The binder covers a surface made of helices, strands and short loops on a bacterial HTH ArsR-type domain-containing protein. Arginines and a lysine give this patch positive charge, and among them lie serines, a proline and several hydrophobic side chains.

Target sequence: MKYPSLPHAHDVQADLESIESGLCQAERFETVAELFKQLSDTTRLRIFWLLCHTEQCVINISALMEMSSPAVSHHLRVLRSCGLIVSRREGKEVYYRAADNPQAQLLHKTTEQVMAIACPE

The binder is a 93-residue miniprotein that meets this surface mainly through its third and fourth helices.

Starting binder sequence: PRPEEIAPEFYRFVKSRWPGVTERQAGVFVGAAVVAAETDDIEDGLLALAEFALQLNAEAGDDNAEDRLDEAQFDRLYSIFFDFYDEVYERLR

None of these binders has been made or assayed, so all structures and binding outcomes are predictions. Each variant is built on the running best and replaces it only if predicted to bind better.

## Variant 1: Glu43Val

After Glu43Val, the modelled interface is far more stable than in the starting design. In binder helix 3, Glu43 forms a salt bridge with target Arg80, hydrogen-bonds to Ser87 and the Arg89 backbone, and touches Val94. Valine gives up the polar bonds and nestles against target Arg80, Ser87, Val94 and Tyr96, while binder Asp44 switches its salt bridge from target Arg77 to Arg80. A compact nonpolar group probably suits this partly hydrophobic spot, with a neighbour supplying the charge. The edit is carried forward.

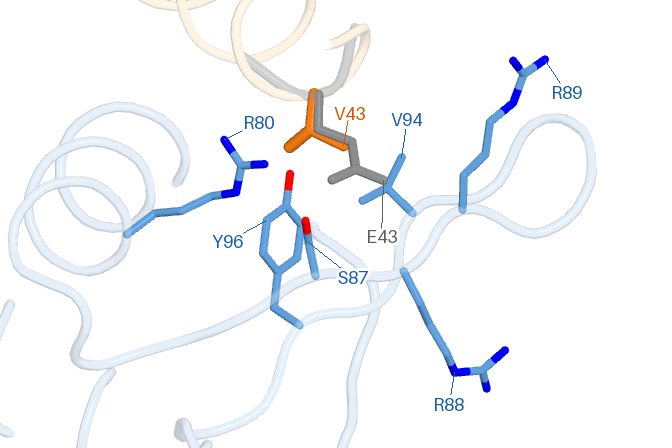
Glu43Val, with the old side chain gray, the new one orange, and target Arg80, Ser87, Arg88, Arg89, Val94 and Tyr96 blue. Here and below, any dashes link polar atoms that lie close in one sampled model; the text counts only contacts that most of the models share.

## Variant 2: Leu47Glu

When Leu47Glu is modelled, the complex is stabilized. One turn along helix 3, leucine rests against target Ser73, Leu76, Arg77 and Tyr96. Glutamate stays against Arg77, pairs with Arg80 and hydrogen-bonds to Tyr96, suggesting that this site rewards a side chain able to make polar bonds. Elsewhere, binder Phe74 reaches target Ser69 and binder Phe82 reaches target Glu93, though binder Ser79 loses its hydrogen bond to target Lys92. The edit is kept.

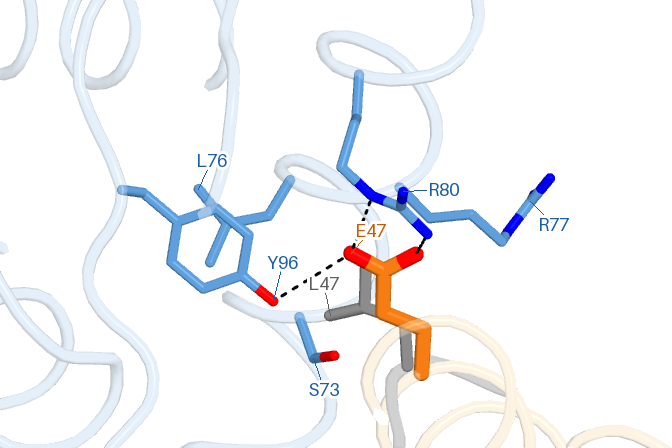
Leu47Glu with target Ser73, Leu76, Arg77, Arg80 and Tyr96.

## Variant 3: Phe10Ala and Asp75Leu

With Phe10Ala and Asp75Leu, predicted binding improves over the running best. Position 10, in binder helix 1, has no lasting target contact before or after. In helix 4, Asp75 only grazes target Ile59 and Ser69, whereas leucine settles against Ile59; binder Glu71 also gains contact with target Ser69. The new hydrophobic pairing is a plausible explanation, but the edits' contributions cannot be separated. Both are carried forward.

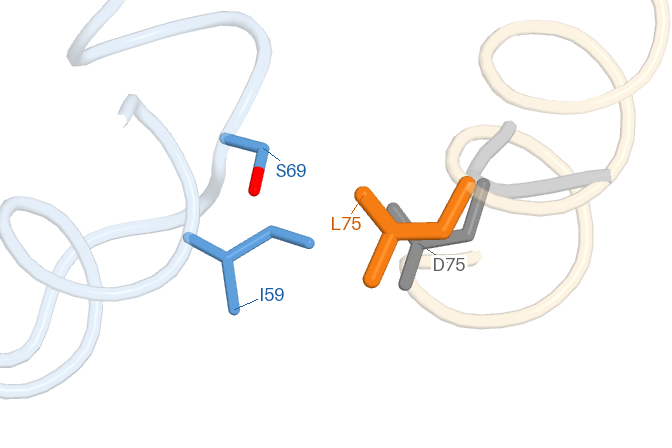
Asp75Leu with target Ile59 and Ser69.

## Variant 4: Phe74Ile

The Phe74Ile variant is predicted to bind far less strongly than the running best. The phenylalanine ring on helix 4 spans target Ser69 and Pro70, but isoleucine reaches only Pro70. Among other shifts, binder Glu71 stops resting against target Ser68 and Ser69. A shorter, branched side chain apparently cannot replace the broad aromatic face, despite being hydrophobic too. Phe74 stays.

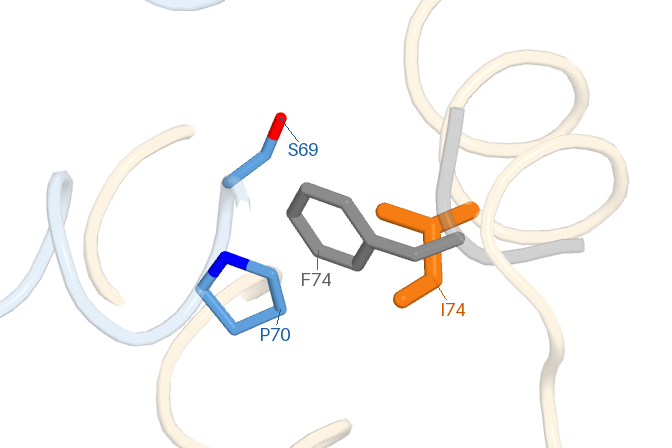
Phe74Ile with target Ser69 and Pro70.

## Variant 5: Asp83Trp

With Asp83Trp in place, the model engages the target about as well as the running best does. Aspartate on helix 4 forms a salt bridge with target Lys92, and tryptophan instead lies against that lysine. Either the new contact compensates or the charge pair contributes little. The edit is not kept.

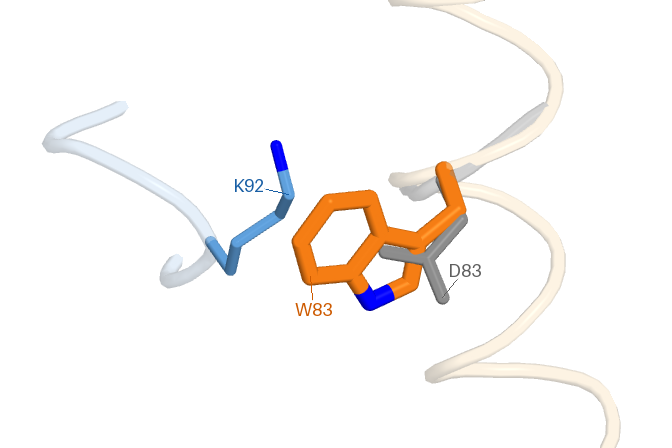
Asp83Trp with target Lys92.

## Variant 6: Ala50Tyr and Glu71Asn

The binder carrying Ala50Tyr and Glu71Asn is expected to bind more weakly than the running best. Ala50, on helix 3, touches target Pro70, and tyrosine extends to Val58, Ser69 and Ser73 as well. On helix 4, Glu71 contacts target Ser68 and hydrogen-bonds to Ser69, while asparagine here holds neither. Binder Glu51 also loses target His74. The bulky ring may disturb its neighbours, though neither edit is tested alone. Both are dropped.

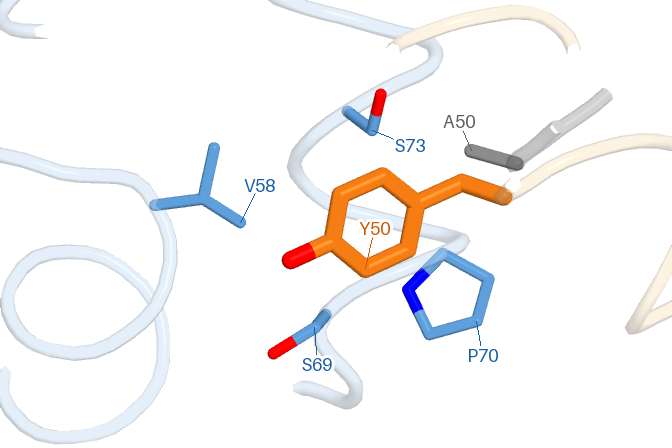
Ala50Tyr with target Val58, Ser69, Pro70 and Ser73.

## Variant 7: Glu51Asp and Phe74Tyr

After Glu51Asp and Phe74Tyr, the predicted interface is about as stable as before. The shorter acid on helix 3 keeps the hydrogen bond to target His74 and the salt bridge with Arg77, although it no longer lies closely against them. Tyrosine covers target Ser69 and Pro70 as phenylalanine does. Both edits seem to preserve the useful chemistry, and the running best is unchanged.

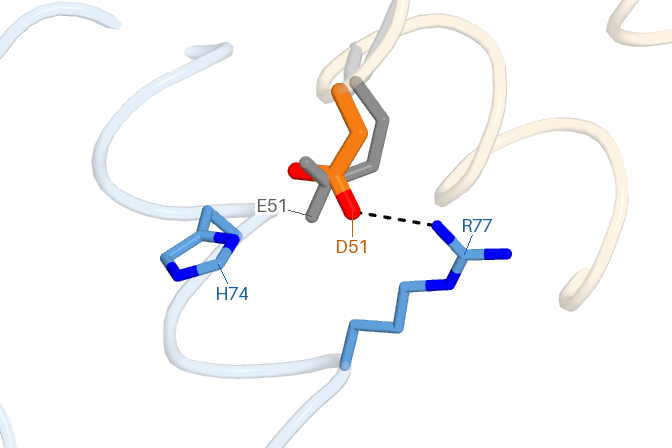
Glu51Asp with target His74 and Arg77.

## Variant 8: Val43Trp

When Val43Trp is modelled, the complex is greatly destabilized. Tryptophan retains valine's contacts with target Arg80 and Val94 but trades Ser87 for Arg88 and Arg89. Around it, binder Asp41 loses its salt bridge to target Arg80, binder Ile42 leaves target Arg89, and binder Glu47 loses its hydrogen bond to target Tyr96. The indole is probably too large to fit without displacing these neighbours. Val43 stays.

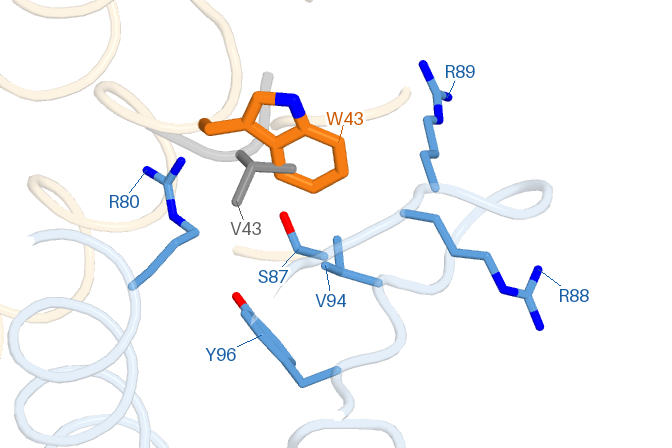
Val43Trp with target Arg80, Ser87, Arg88, Arg89 and Val94.

## Variant 9: Val43Ile

With Val43Ile, predicted binding holds about steady. Isoleucine keeps target Ser87 and Val94 but loses valine's contact with Arg80, and binder Asp41 no longer pairs with that arginine. The site appears to tolerate one extra carbon without benefiting from it, so valine remains.

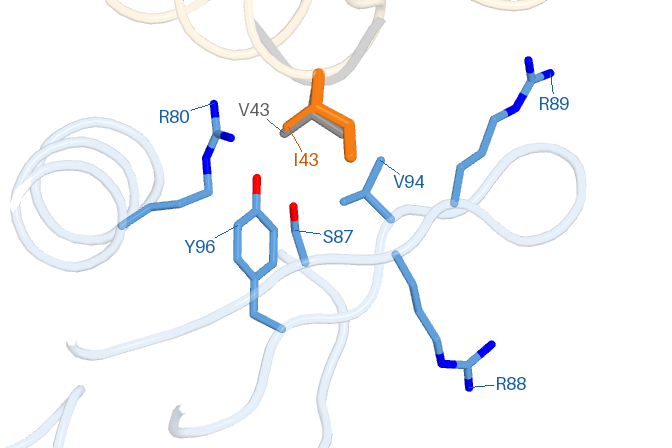
Val43Ile with target Arg80, Ser87, Val94 and Tyr96.

## Variant 10: Leu54Trp

The Leu54Trp variant is computed to bind less strongly than the running best. Leucine on helix 3 leans on target Pro70, whereas tryptophan finds no stable partner. One turn away, binder Glu51 loses its hydrogen bond to target His74 and its close fit against His74 and Arg77. The larger ring likely fits poorly and unsettles this stretch. The edit is discarded.

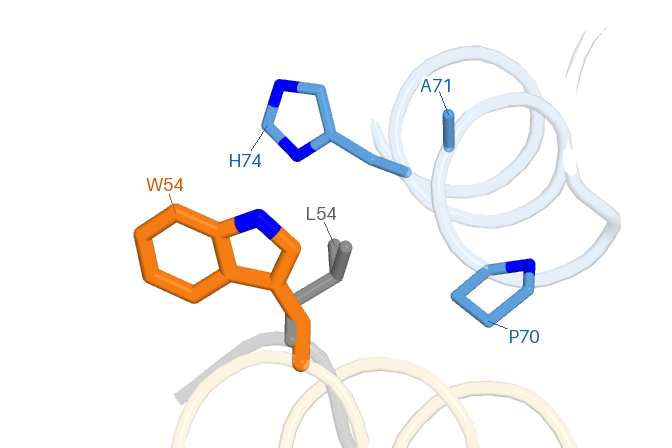
Leu54Trp with target Pro70, Ala71 and His74.

## Variant 11: Glu71Gln and Phe82Tyr

With Glu71Gln and Phe82Tyr in place, predicted engagement is far worse than for the running best. Glutamine keeps the hydrogen bonds to target Ser69 but loses glutamate's charge and its snug fit against Ser68 and Ser69. On helix 4, tyrosine retains phenylalanine's contacts with target Arg89, Lys92, Glu93 and Val94 and adds a hydrogen bond to the Val94 backbone. These contacts do not explain so large a loss, and either edit could be responsible. Neither is kept.

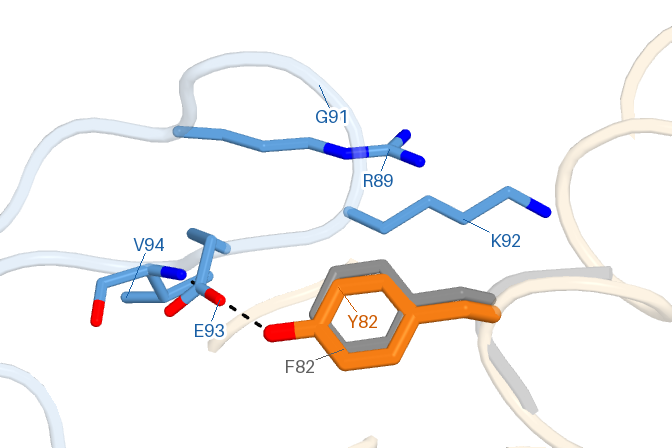
Phe82Tyr with target Arg89, Lys92, Glu93 and Val94.

## Variant 12: Ala50Gly

The Ala50Gly binder is expected to bind about as strongly as the running best. Without the methyl group that meets target Pro70, glycine only brushes Pro70 and Ser73. Binder Ala53 now touches that proline, which may make up the difference. Alanine is retained.

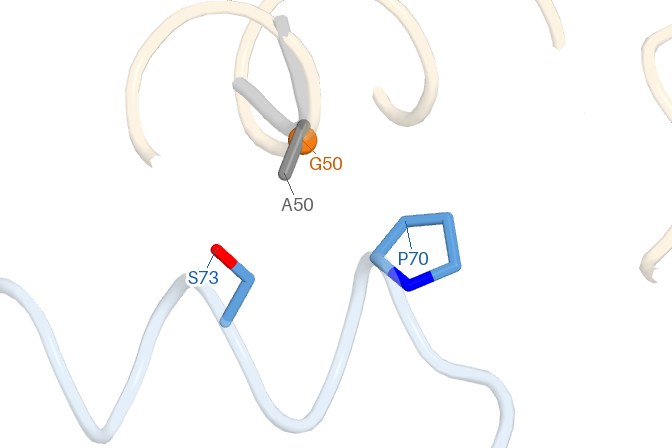
Ala50Gly with target Pro70 and Ser73.

## Variant 13: Asp83Ala and Asp86Glu

After Asp83Ala and Asp86Glu, the modelled interface is less stable. Both helix 4 aspartates pair with target Lys92, and Asp86 also pairs with target Arg89. Alanine makes no lasting contact and glutamate keeps only Arg89, against which binder Tyr85 replaces Phe82. Depriving the lysine of both acidic partners is a plausible cause, though the edits are not separated. Both are dropped.

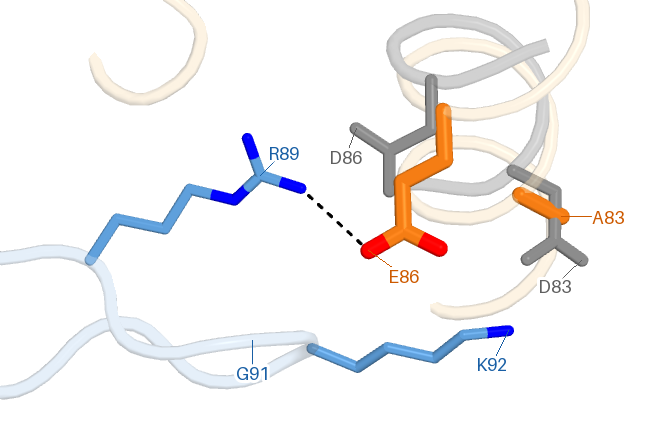
Asp83Ala and Asp86Glu with target Arg89, Gly91 and Lys92.

## Variant 14: Glu51Asp and Tyr78His

When Glu51Asp and Tyr78His are modelled, the complex is essentially unaffected. Aspartate again preserves the bonds to target His74 and Arg77. Tyr78, on binder helix 4, only skims target Val58 and Val94, so histidine's lack of steady contact probably costs little. Neither edit is adopted.

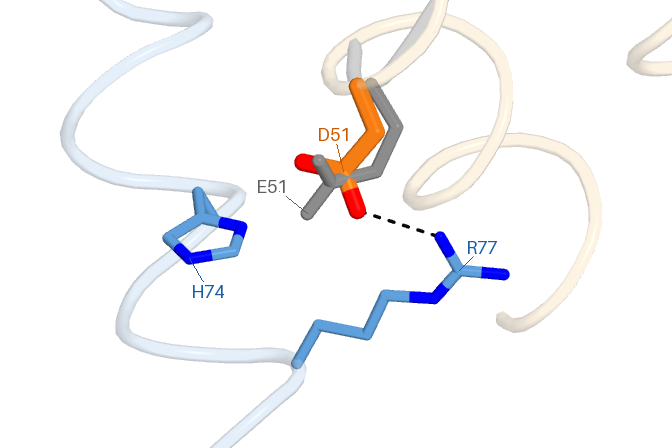
Glu51Asp with target His74 and Arg77.

## Variant 15: Glu47His and Phe74Tyr

With Glu47His and Phe74Tyr, predicted binding stays roughly level with the running best. Histidine loses the salt bridge to target Arg80, but hydrogen-bonds to Ser73 and Tyr96 and sits against Leu76, Arg77 and Tyr96. Tyrosine again covers target Ser69 and Pro70, and binder Tyr78 gains contact with target Val58. Hydrogen bonds and a close fit may thus substitute for charge at binder position 47. The edits are not carried forward.

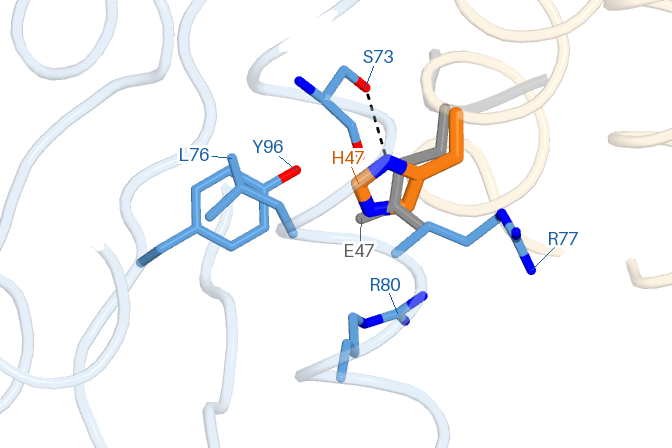
Glu47His with target Ser73, Leu76, Arg77, Arg80 and Tyr96.

## Variant 16: Glu51Asp and Glu71Asn

The variant with Glu51Asp and Glu71Asn is predicted to bind about as strongly as the running best. Aspartate maintains the contacts with target His74 and Arg77. Asparagine loses the bond to the target Ser69 side chain, yet still bonds to its backbone and touches Ser68. Asn71 can therefore be tolerated, which casts suspicion on Ala50Tyr in variant 6 without proving it responsible. Both glutamates stay.

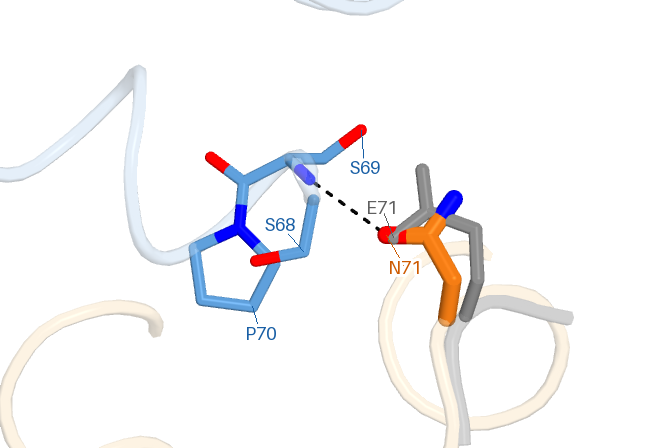
Glu71Asn with target Ser68, Ser69 and Pro70.

## Variant 17: Asp83Ser

With Asp83Ser in place, computed engagement is about as good as for the running best. A hydrogen bond to target Lys92 replaces the salt bridge. As with tryptophan, the charge here seems dispensable, perhaps because binder Asp86 still pairs with the lysine. The edit is not kept.

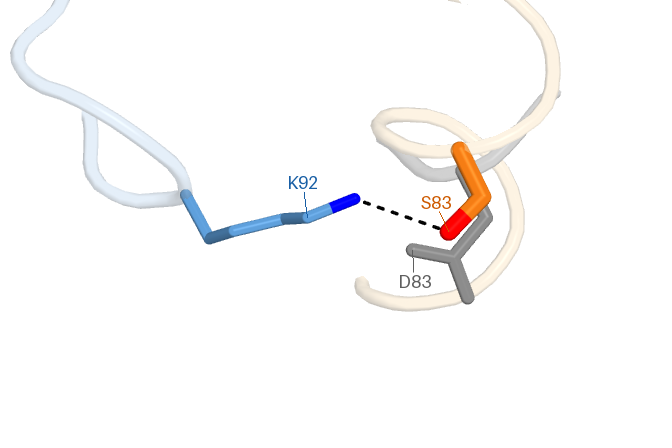
Asp83Ser with target Lys92.

## Variant 18: Glu47Tyr and Phe82Trp

The binder with Glu47Tyr and Phe82Trp is expected to bind more weakly than the running best. Tyrosine lies against target Arg77, Arg80 and Tyr96 and keeps the Tyr96 hydrogen bond, but gives up the Arg80 salt bridge. Tryptophan keeps phenylalanine's partners and adds a hydrogen bond to the target Lys92 backbone. Although binder Tyr78 gains a bond to target Glu93, binder Asp41 and Val43 both lose target Arg80, and the valine also loses target Ser87. Crowding near the arginine may be the cause, but either edit could contribute. Both are dropped.

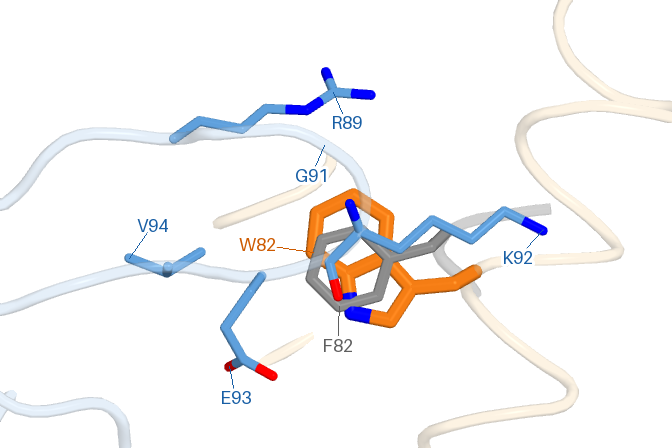
Phe82Trp with target Arg89, Lys92, Glu93 and Val94.

## What this target wants from a binder

The best design overall is variant 3, which carries Phe10Ala, Glu43Val, Leu47Glu and Asp75Leu and is predicted to bind far better than the start.

Final binder sequence: PRPEEIAPEAYRFVKSRWPGVTERQAGVFVGAAVVAAETDDIVDGLEALAEFALQLNAEAGDDNAEDRLDEAQFLRLYSIFFDFYDEVYERLR

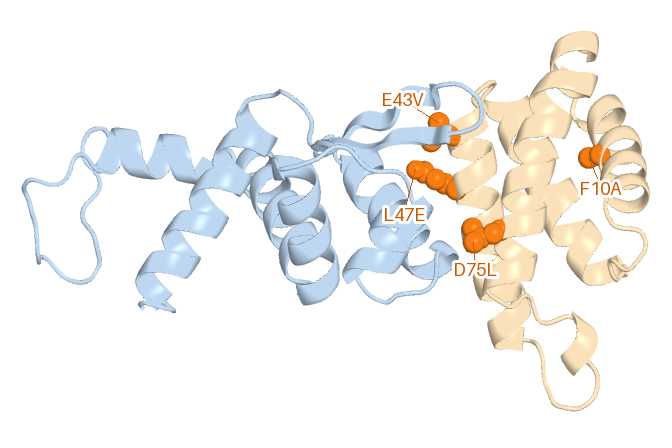
The final complex, with the target pale blue, the binder pale orange and side chains that differ from the start as orange spheres.

On binder helix 3, the predictions favor valine or isoleucine at position 43, against target Ser87 and Val94, and a hydrogen-bonding glutamate, or perhaps histidine, at 47. Acids meet the target's positive charges: binder positions 41, 44 and 47 face Arg80, either acid at 51 faces Arg77, and Asp86 faces Arg89 and Lys92.

On helix 4, they favor an aromatic ring at 74, over target Ser69 and Pro70. Leucine at 75, phenylalanine at 82 and glutamate or asparagine at 71 are supported only by paired edits, while position 83 is permissive when changed alone.

The predictions argue against tryptophan at binder positions 43 or 54 and isoleucine at 74. Less certainly, they also disfavor added bulk at 50 or 82 and leaving target Lys92 without an acidic partner.